# Reading the interface of a minibinder for a thioredoxin-like protein

The binder covers a short helix and the neighboring loops of a bacterial thioredoxin-like fold domain-containing protein. This surface mixes hydrophobic side chains with polar and positively charged ones.

Target sequence: MKKVQVLGSGCPRCQQVAVNAAEAAEAMGVEVDIEKVSRPTDIAKFGVMFTPGLAVEGEVVCAGRIPSVEEIKGWLGG

Starting minibinder, 92 residues: SLLRQIEAVERQVRERQRRVEAMSPEEVRRQFARSLAQARAFARAAGLGVSEELDVWERGFKKAPPEEQREYLRYFLKFMLLIAARARKKLQ

Structure prediction before any mutation:
């Protein structure tokens, strides 16, 4: 089971990232644990300035935009 | 010039980083307020749209218990360096 972190304050854009990540995982048959990281100190530990952000196993793959389901599938499969 | 402003921010942030572990709790609060004001002014000058992120930092710091406020300042100073790095990229 892969850990995925959604970095942001819980705004609608951050929720859309979580939805896209769940859809990507389902499409690939990969079980994921989606953690929402909302404290600015915790987000900063990832090195992200612009939210929303997405990390896979703690490595940031996207920041400052909502990645597509296809992009996330690429990061989950890689 | 914007480059001189970037360099000034970097210098001042690094100086605060060197002192953050030795600051009293009152100095931590004073330096966070000073750093936040500097970040807001700098982001406006550099044309960076980070006002909402800075508001989140401000609210988080104010809500944090005193024993966590040093950690907030420590990471906010790192965030300011990220802002400066972004501004440098715009010059390129």
């Amino acid at each position: 089971m892969k850990k995925v972190q959604v970095l942001g304050s819980g705004c609608p854009r951050c929720q859309q990232v979580a939805v896209n990540a769940a859809e990507a995982a389902e499409a690939m048959g990969v079980e994921v644990d989606i953690e929402k990281v909302s404290r600015p100190t915790d987000i900063a530990k990832f090195g992200v300035m612009f939210t929303p952000g997405l990390a896979v196993e703690g490595e940031v793959v996207c920041a400052g935009r909502i990645p597509s389901v296809e992009e996330i599938k690429g990061w989950l499969g890689g | 010039s914007l480059l001189r402003q970037i360099e000034a921010v970097e210098r001042q942030v690094r100086e605060r980083q060197r002192r953050v572990e030795a600051m009293s709790p009152e100095e931590v609060r004073r330096q966070f307020a000073r750093s936040l004001a500097q970040a807001r002014a700098f982001a406006r000058a550099a044309g960076l749209g980070v006002s909402e992120e800075l508001d989140v930092w401000e609210r988080g710091f104010k809500k944090a218990p005193p024993e966590e406020q040093r950690e907030y300042l420590r990471y906010f100073l790192k965030f300011m360096l990220l802002i400066a790095a972004r501004a440098r990229k715009k010059l390129q």

All structures are computed, and every verdict on binding is a prediction from the modeled interface rather than a measurement. Each design changes the binder and is compared with the running best, whose sequence carries forward until another replaces it.

## 1. Tyr72Gln

Problem: What does Tyr72Gln do in binder helix 4?

Solution: It is predicted to weaken binding. Tyr72 rests against target Pro40 and Thr41, whereas the glutamine design cannot be placed reliably. The broad ring probably supplies packing that a flexible amide cannot.

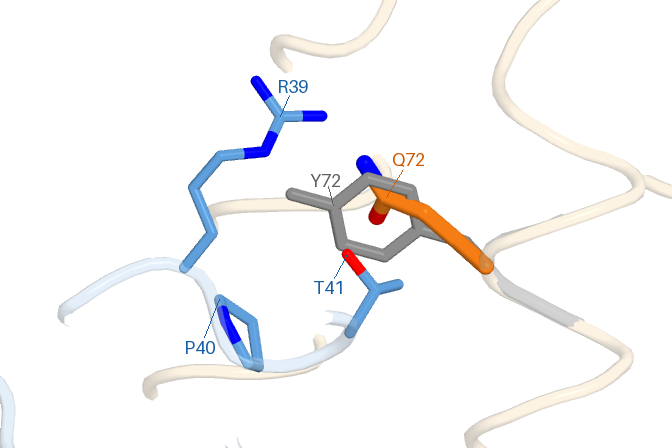
Tyr72Gln overlaid on the earlier pose, with the old side chain gray, the new one orange and target Arg39, Pro40 and Thr41 blue. These views use one predicted model apiece and draw its polar contacts as dashes; a bond that most other predictions lack is treated as absent in the text.

## 2. Gly60Ser + Arg86Tyr

Problem: How does Gly60Ser + Arg86Tyr fare, in helices 3 and 4?

Solution: Computed binding goes up, making this the running best. Ser60 reaches target Pro40, where glycine has no steady contact, and Tyr86 takes over arginine's place against target Met49 and Phe50. Binder Glu71 loses its salt bridge to target Lys45. Either change, or both, could explain the gain.

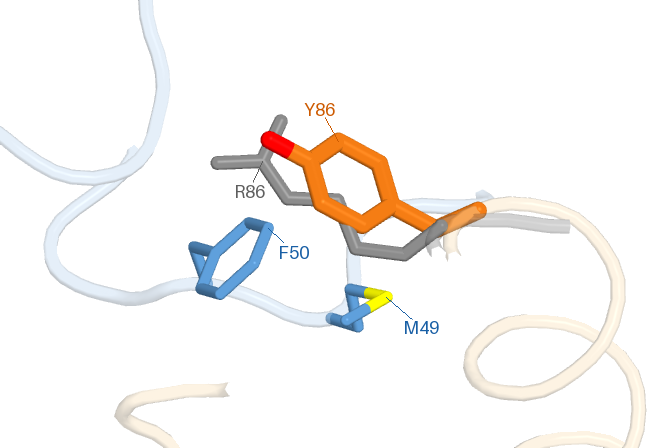
Arg86Tyr beside target Met49 and Phe50.

## 3. Val50Met + Tyr86Val

Problem: What follows from Val50Met + Tyr86Val, in a binder loop and helix 4?

Solution: The pair is predicted to impair binding. Met50 adds target Met49 to the loop's contact with target Phe50, but Val86 loses Phe50 and retains only Met49. Removing the ring may be costly, though neither change is isolated.

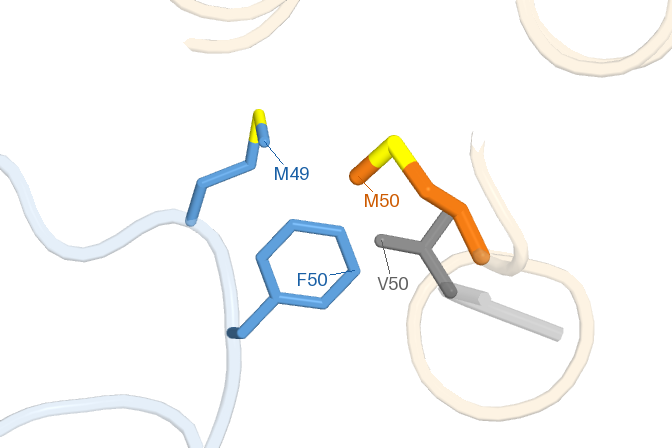
Val50Met with target Met49 and Phe50.

## 4. Glu68Ile

Problem: How does Glu68Ile, in helix 4, compare?

Solution: Computed binding goes down. Glu68 forms a salt bridge with target Arg39, while isoleucine finds no lasting partner. The lost charge pairing is the likely cause.

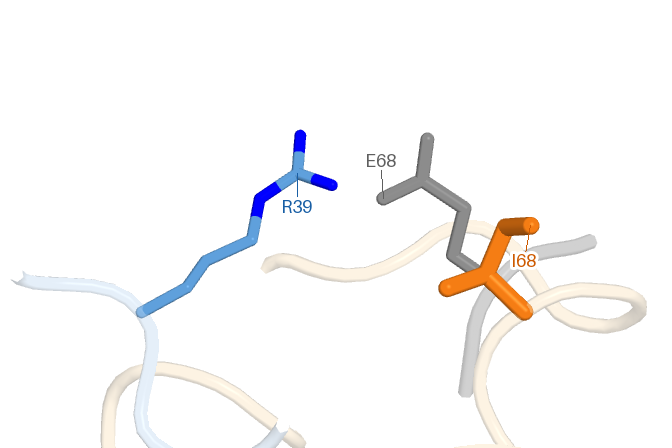
Glu68Ile near target Arg39.

## 5. Val50Ile

Problem: What is the effect of Val50Ile in the loop?

Solution: It is predicted to be neutral, and Val50 stays. Both branched hydrophobic side chains lean on target Phe50, so the extra carbon apparently adds little.

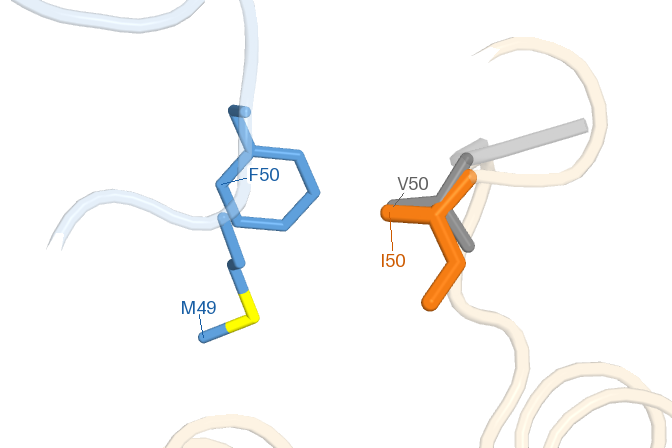
Val50Ile beside target Met49 and Phe50.

## 6. Leu48Phe + Leu82Ile

Problem: What happens with Leu48Phe + Leu82Ile, in the loop and helix 4?

Solution: Computed binding is about level, and neither change is kept. Phe48 newly touches target Met49, as does binder Val50. Ile82 extends leucine's contact with target Gly47 to Val48 and Met49. The wider contact does not explain the unchanged outcome.

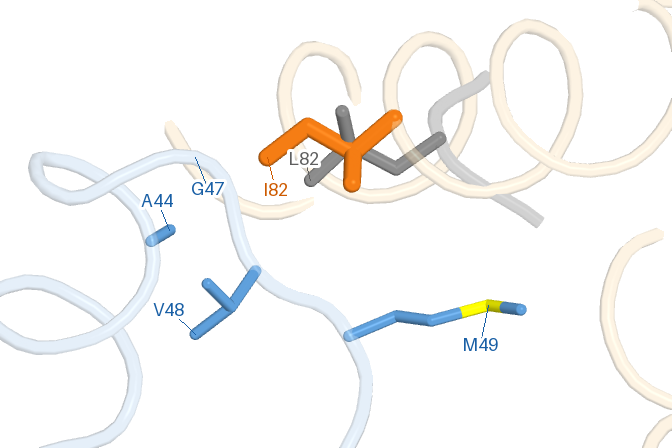
Leu82Ile with target Ala44, Gly47, Val48 and Met49.

## 7. Val50Trp

Problem: What does Val50Trp do in the loop?

Solution: It is predicted to be severely damaging. Valine sits against target Phe50, but the tryptophan design has no trustworthy bound arrangement. Its double ring may be too bulky for a position that accepts isoleucine.

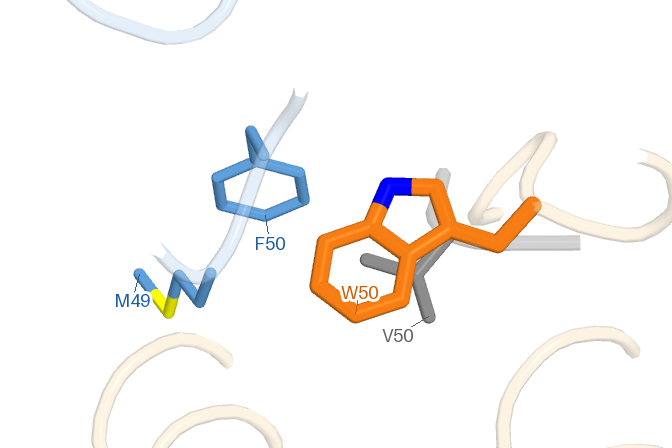
Val50Trp near target Met49 and Phe50.

## 8. Phe79Leu + Leu82Arg

Problem: How does Phe79Leu + Leu82Arg fare in helix 4?

Solution: The pair is predicted to be tolerated, without displacing the running best. Leu79 preserves contact with target Met49. Arg82 still meets target Gly47 and adds a hydrogen bond to the backbone of target Ala44. The individual effects could be small or could cancel.

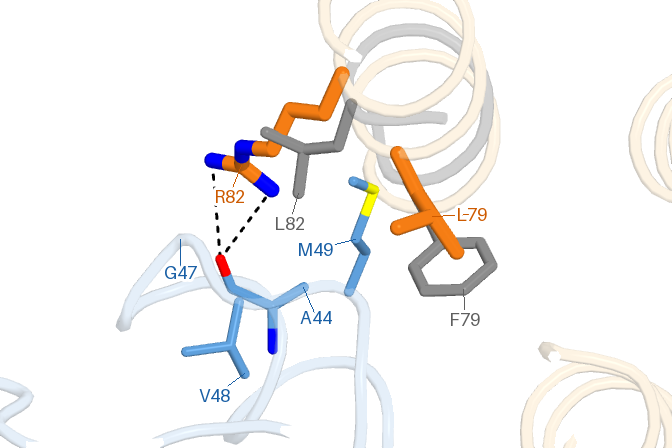
Phe79Leu + Leu82Arg with target Ala44, Gly47, Val48 and Met49.

## 9. Tyr86His

Problem: What comes of Tyr86His in helix 4?

Solution: The change is predicted to be neutral, so Tyr86 remains. Histidine also lies against target Met49 and Phe50, suggesting that a smaller flat ring can do the same job.

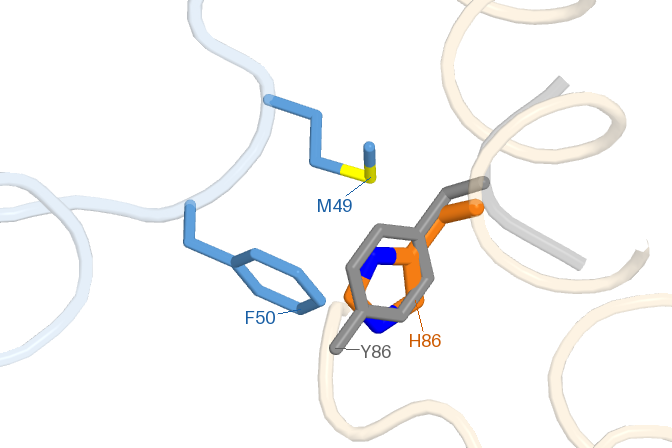
Tyr86His beside target Met49 and Phe50.

## 10. Ser60Tyr

Problem: How does Ser60Tyr, in helix 3, compare?

Solution: Computed binding hardly moves, and Ser60 stays. Tyrosine covers target Arg39 as well as Pro40, but binder Glu68 loses its salt bridge to that arginine. New packing may offset the lost pairing.

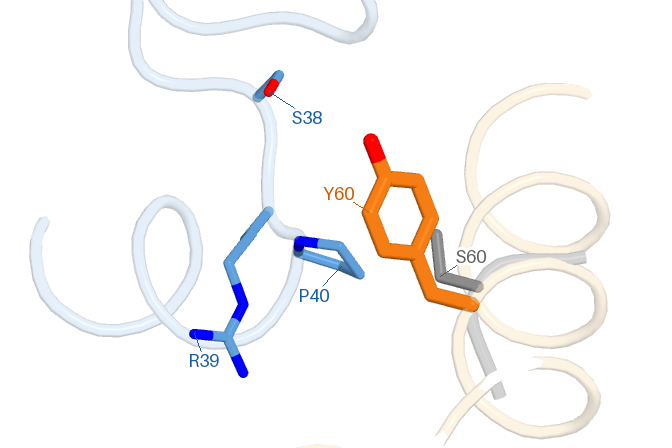
Ser60Tyr with target Ser38, Arg39 and Pro40.

## 11. Tyr86Leu

Problem: What is the effect of Tyr86Leu?

Solution: It is predicted to weaken binding greatly. Leucine keeps target Phe50 but loses target Met49, which also slips away from binder Ile83. Since histidine is tolerated, a flat ring seems to matter more here than hydrophobicity alone.

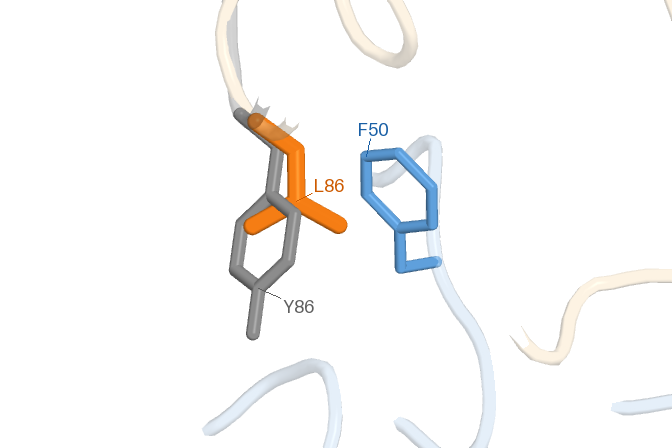
Tyr86Leu near target Phe50, with the old binder overlaid on the new pose.

## 12. Glu53Tyr

Problem: What does Glu53Tyr do in helix 3?

Solution: Computed binding goes down sharply. Glu53 nestles against target Thr51 and hydrogen-bonds to its backbone and side chain. With tyrosine, the binder's placement is uncertain, plausibly because the bulky ring cannot reproduce the carboxylate's bonds.

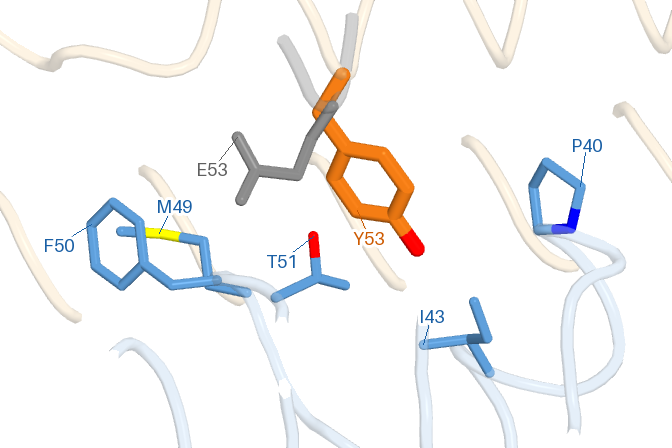
Glu53Tyr with target Pro40, Ile43, Met49, Phe50 and Thr51.

## 13. Val50Arg

Problem: What follows from Val50Arg in the loop?

Solution: It is predicted to be deleterious. Valine's contact with target Phe50 disappears, and arginine forms nothing steady in return. A long, charged side chain appears poorly matched to this hydrophobic spot.

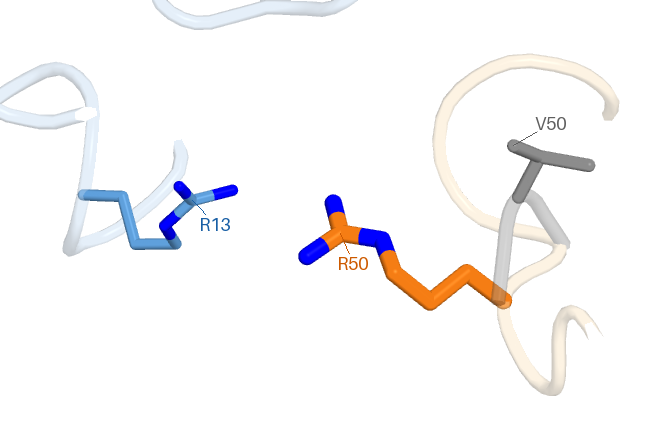
Val50Arg and target Arg13, with the old binder overlaid on the new pose.

## 14. Leu82Val

Problem: How does Leu82Val fare in helix 4?

Solution: The change is predicted to impair binding. Valine retains target Gly47, and both it and binder Val50 gain contact with target Met49. These contacts do not account for the decline.

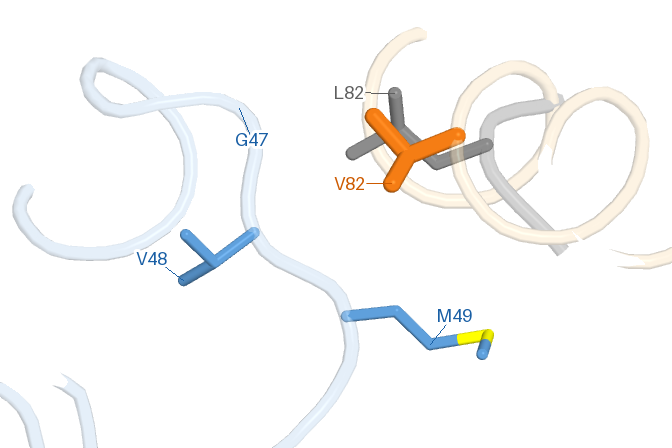
Leu82Val beside target Gly47, Val48 and Met49.

## 15. Ile83Met

Problem: What happens with Ile83Met in helix 4?

Solution: It is predicted to strengthen binding and joins the running best. Both side chains touch target Met49, so the contacts alone give no explanation. Flexible, unbranched methionine may settle against it more comfortably.

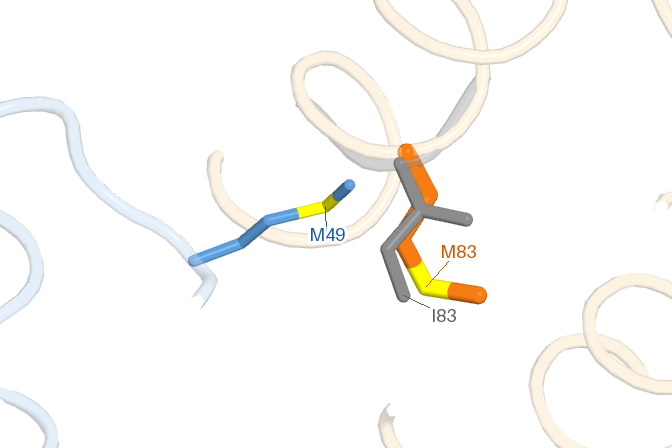
Ile83Met near target Met49.

## 16. Glu53Ser

Problem: What comes of Glu53Ser in helix 3?

Solution: It is predicted to be strongly deleterious. Serine hydrogen-bonds to the backbone of target Met49, but glutamate's bonds to target Thr51 are gone. Polarity alone seems insufficient without glutamate's reach or charge.

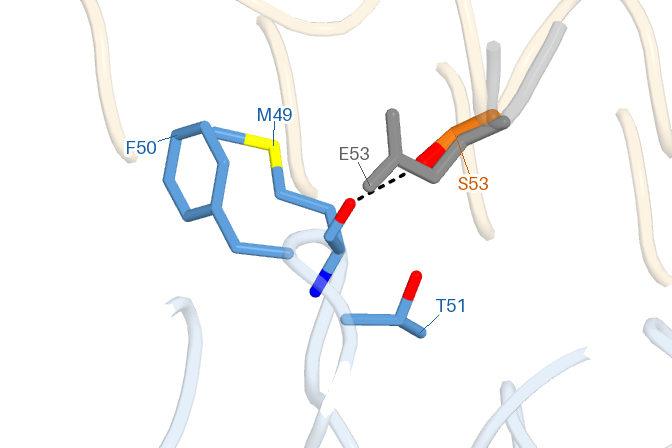
Glu53Ser with target Met49, Phe50 and Thr51.

## 17. Phe79Ile

Problem: How does Phe79Ile, in helix 4, compare?

Solution: It is predicted to be beneficial and is carried forward. Isoleucine keeps target Met49 and adds target Ala44, while binder Glu53 regains close packing with target Thr51. The compact, branched shape may seat the binder better than the ring does.

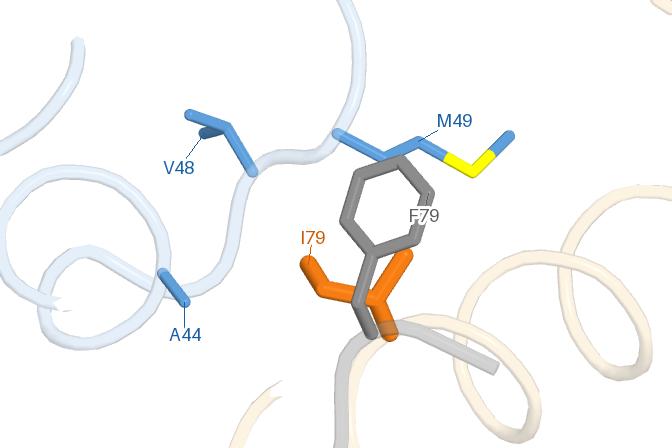
Phe79Ile beside target Ala44, Val48 and Met49.

## 18. Glu53Ile

Problem: What is the effect of Glu53Ile?

Solution: Computed binding goes far down. Isoleucine touches target Phe50 but gives up the hydrogen bonds to target Thr51, and a restored salt bridge between binder Glu71 and target Lys45 does not compensate. As with tyrosine and serine, losing the Thr51 bonds is the probable cause.

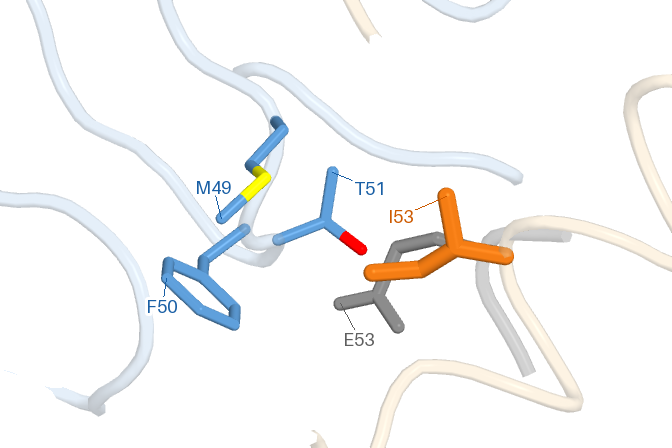
Glu53Ile with target Met49, Phe50 and Thr51.

## What this target wants

The overall best is design 17, carrying Gly60Ser + Phe79Ile + Ile83Met + Arg86Tyr. It is predicted to bind far better than the start, with a confidently modeled interface.

Its sequence: SLLRQIEAVERQVRERQRRVEAMSPEEVRRQFARSLAQARAFARAAGLGVSEELDVWERSFKKAPPEEQREYLRYFLKIMLLMAAYARKKLQ

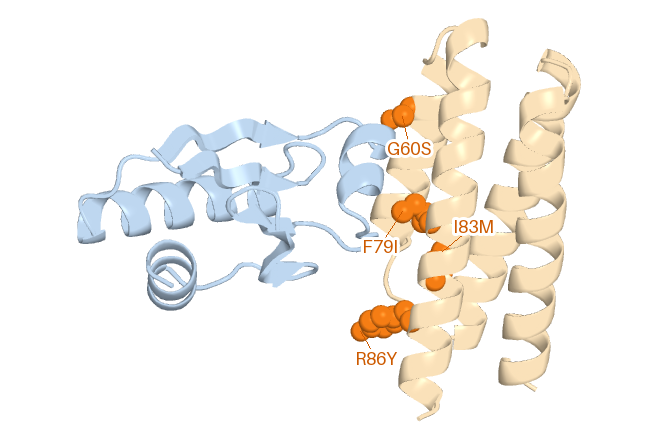
The final complex, with the target pale blue, the binder pale orange and side chains that differ from the start as orange spheres.

The predictions favor glutamate at binder position 53, hydrogen-bonded to target Thr51, and at 68, paired with target Arg39. They also favor binder Tyr72, which in the final model touches target Thr41 and hydrogen-bonds to Arg39. Binder Val56, Trp57 and Tyr75 cover the target helix too, although no design tests them. Serine and tyrosine serve similarly at 60.

Around target Met49 and Phe50, the predictions favor particular shapes on the binder: valine or isoleucine at 50, isoleucine at 79, leucine over valine at 82, methionine at 83, and a tyrosine or histidine ring at 86. They argue against tryptophan or arginine at 50, leucine at 86, glutamine at 72, isoleucine at 68, and every tested replacement of Glu53. Touching more of the target does not by itself improve computed binding.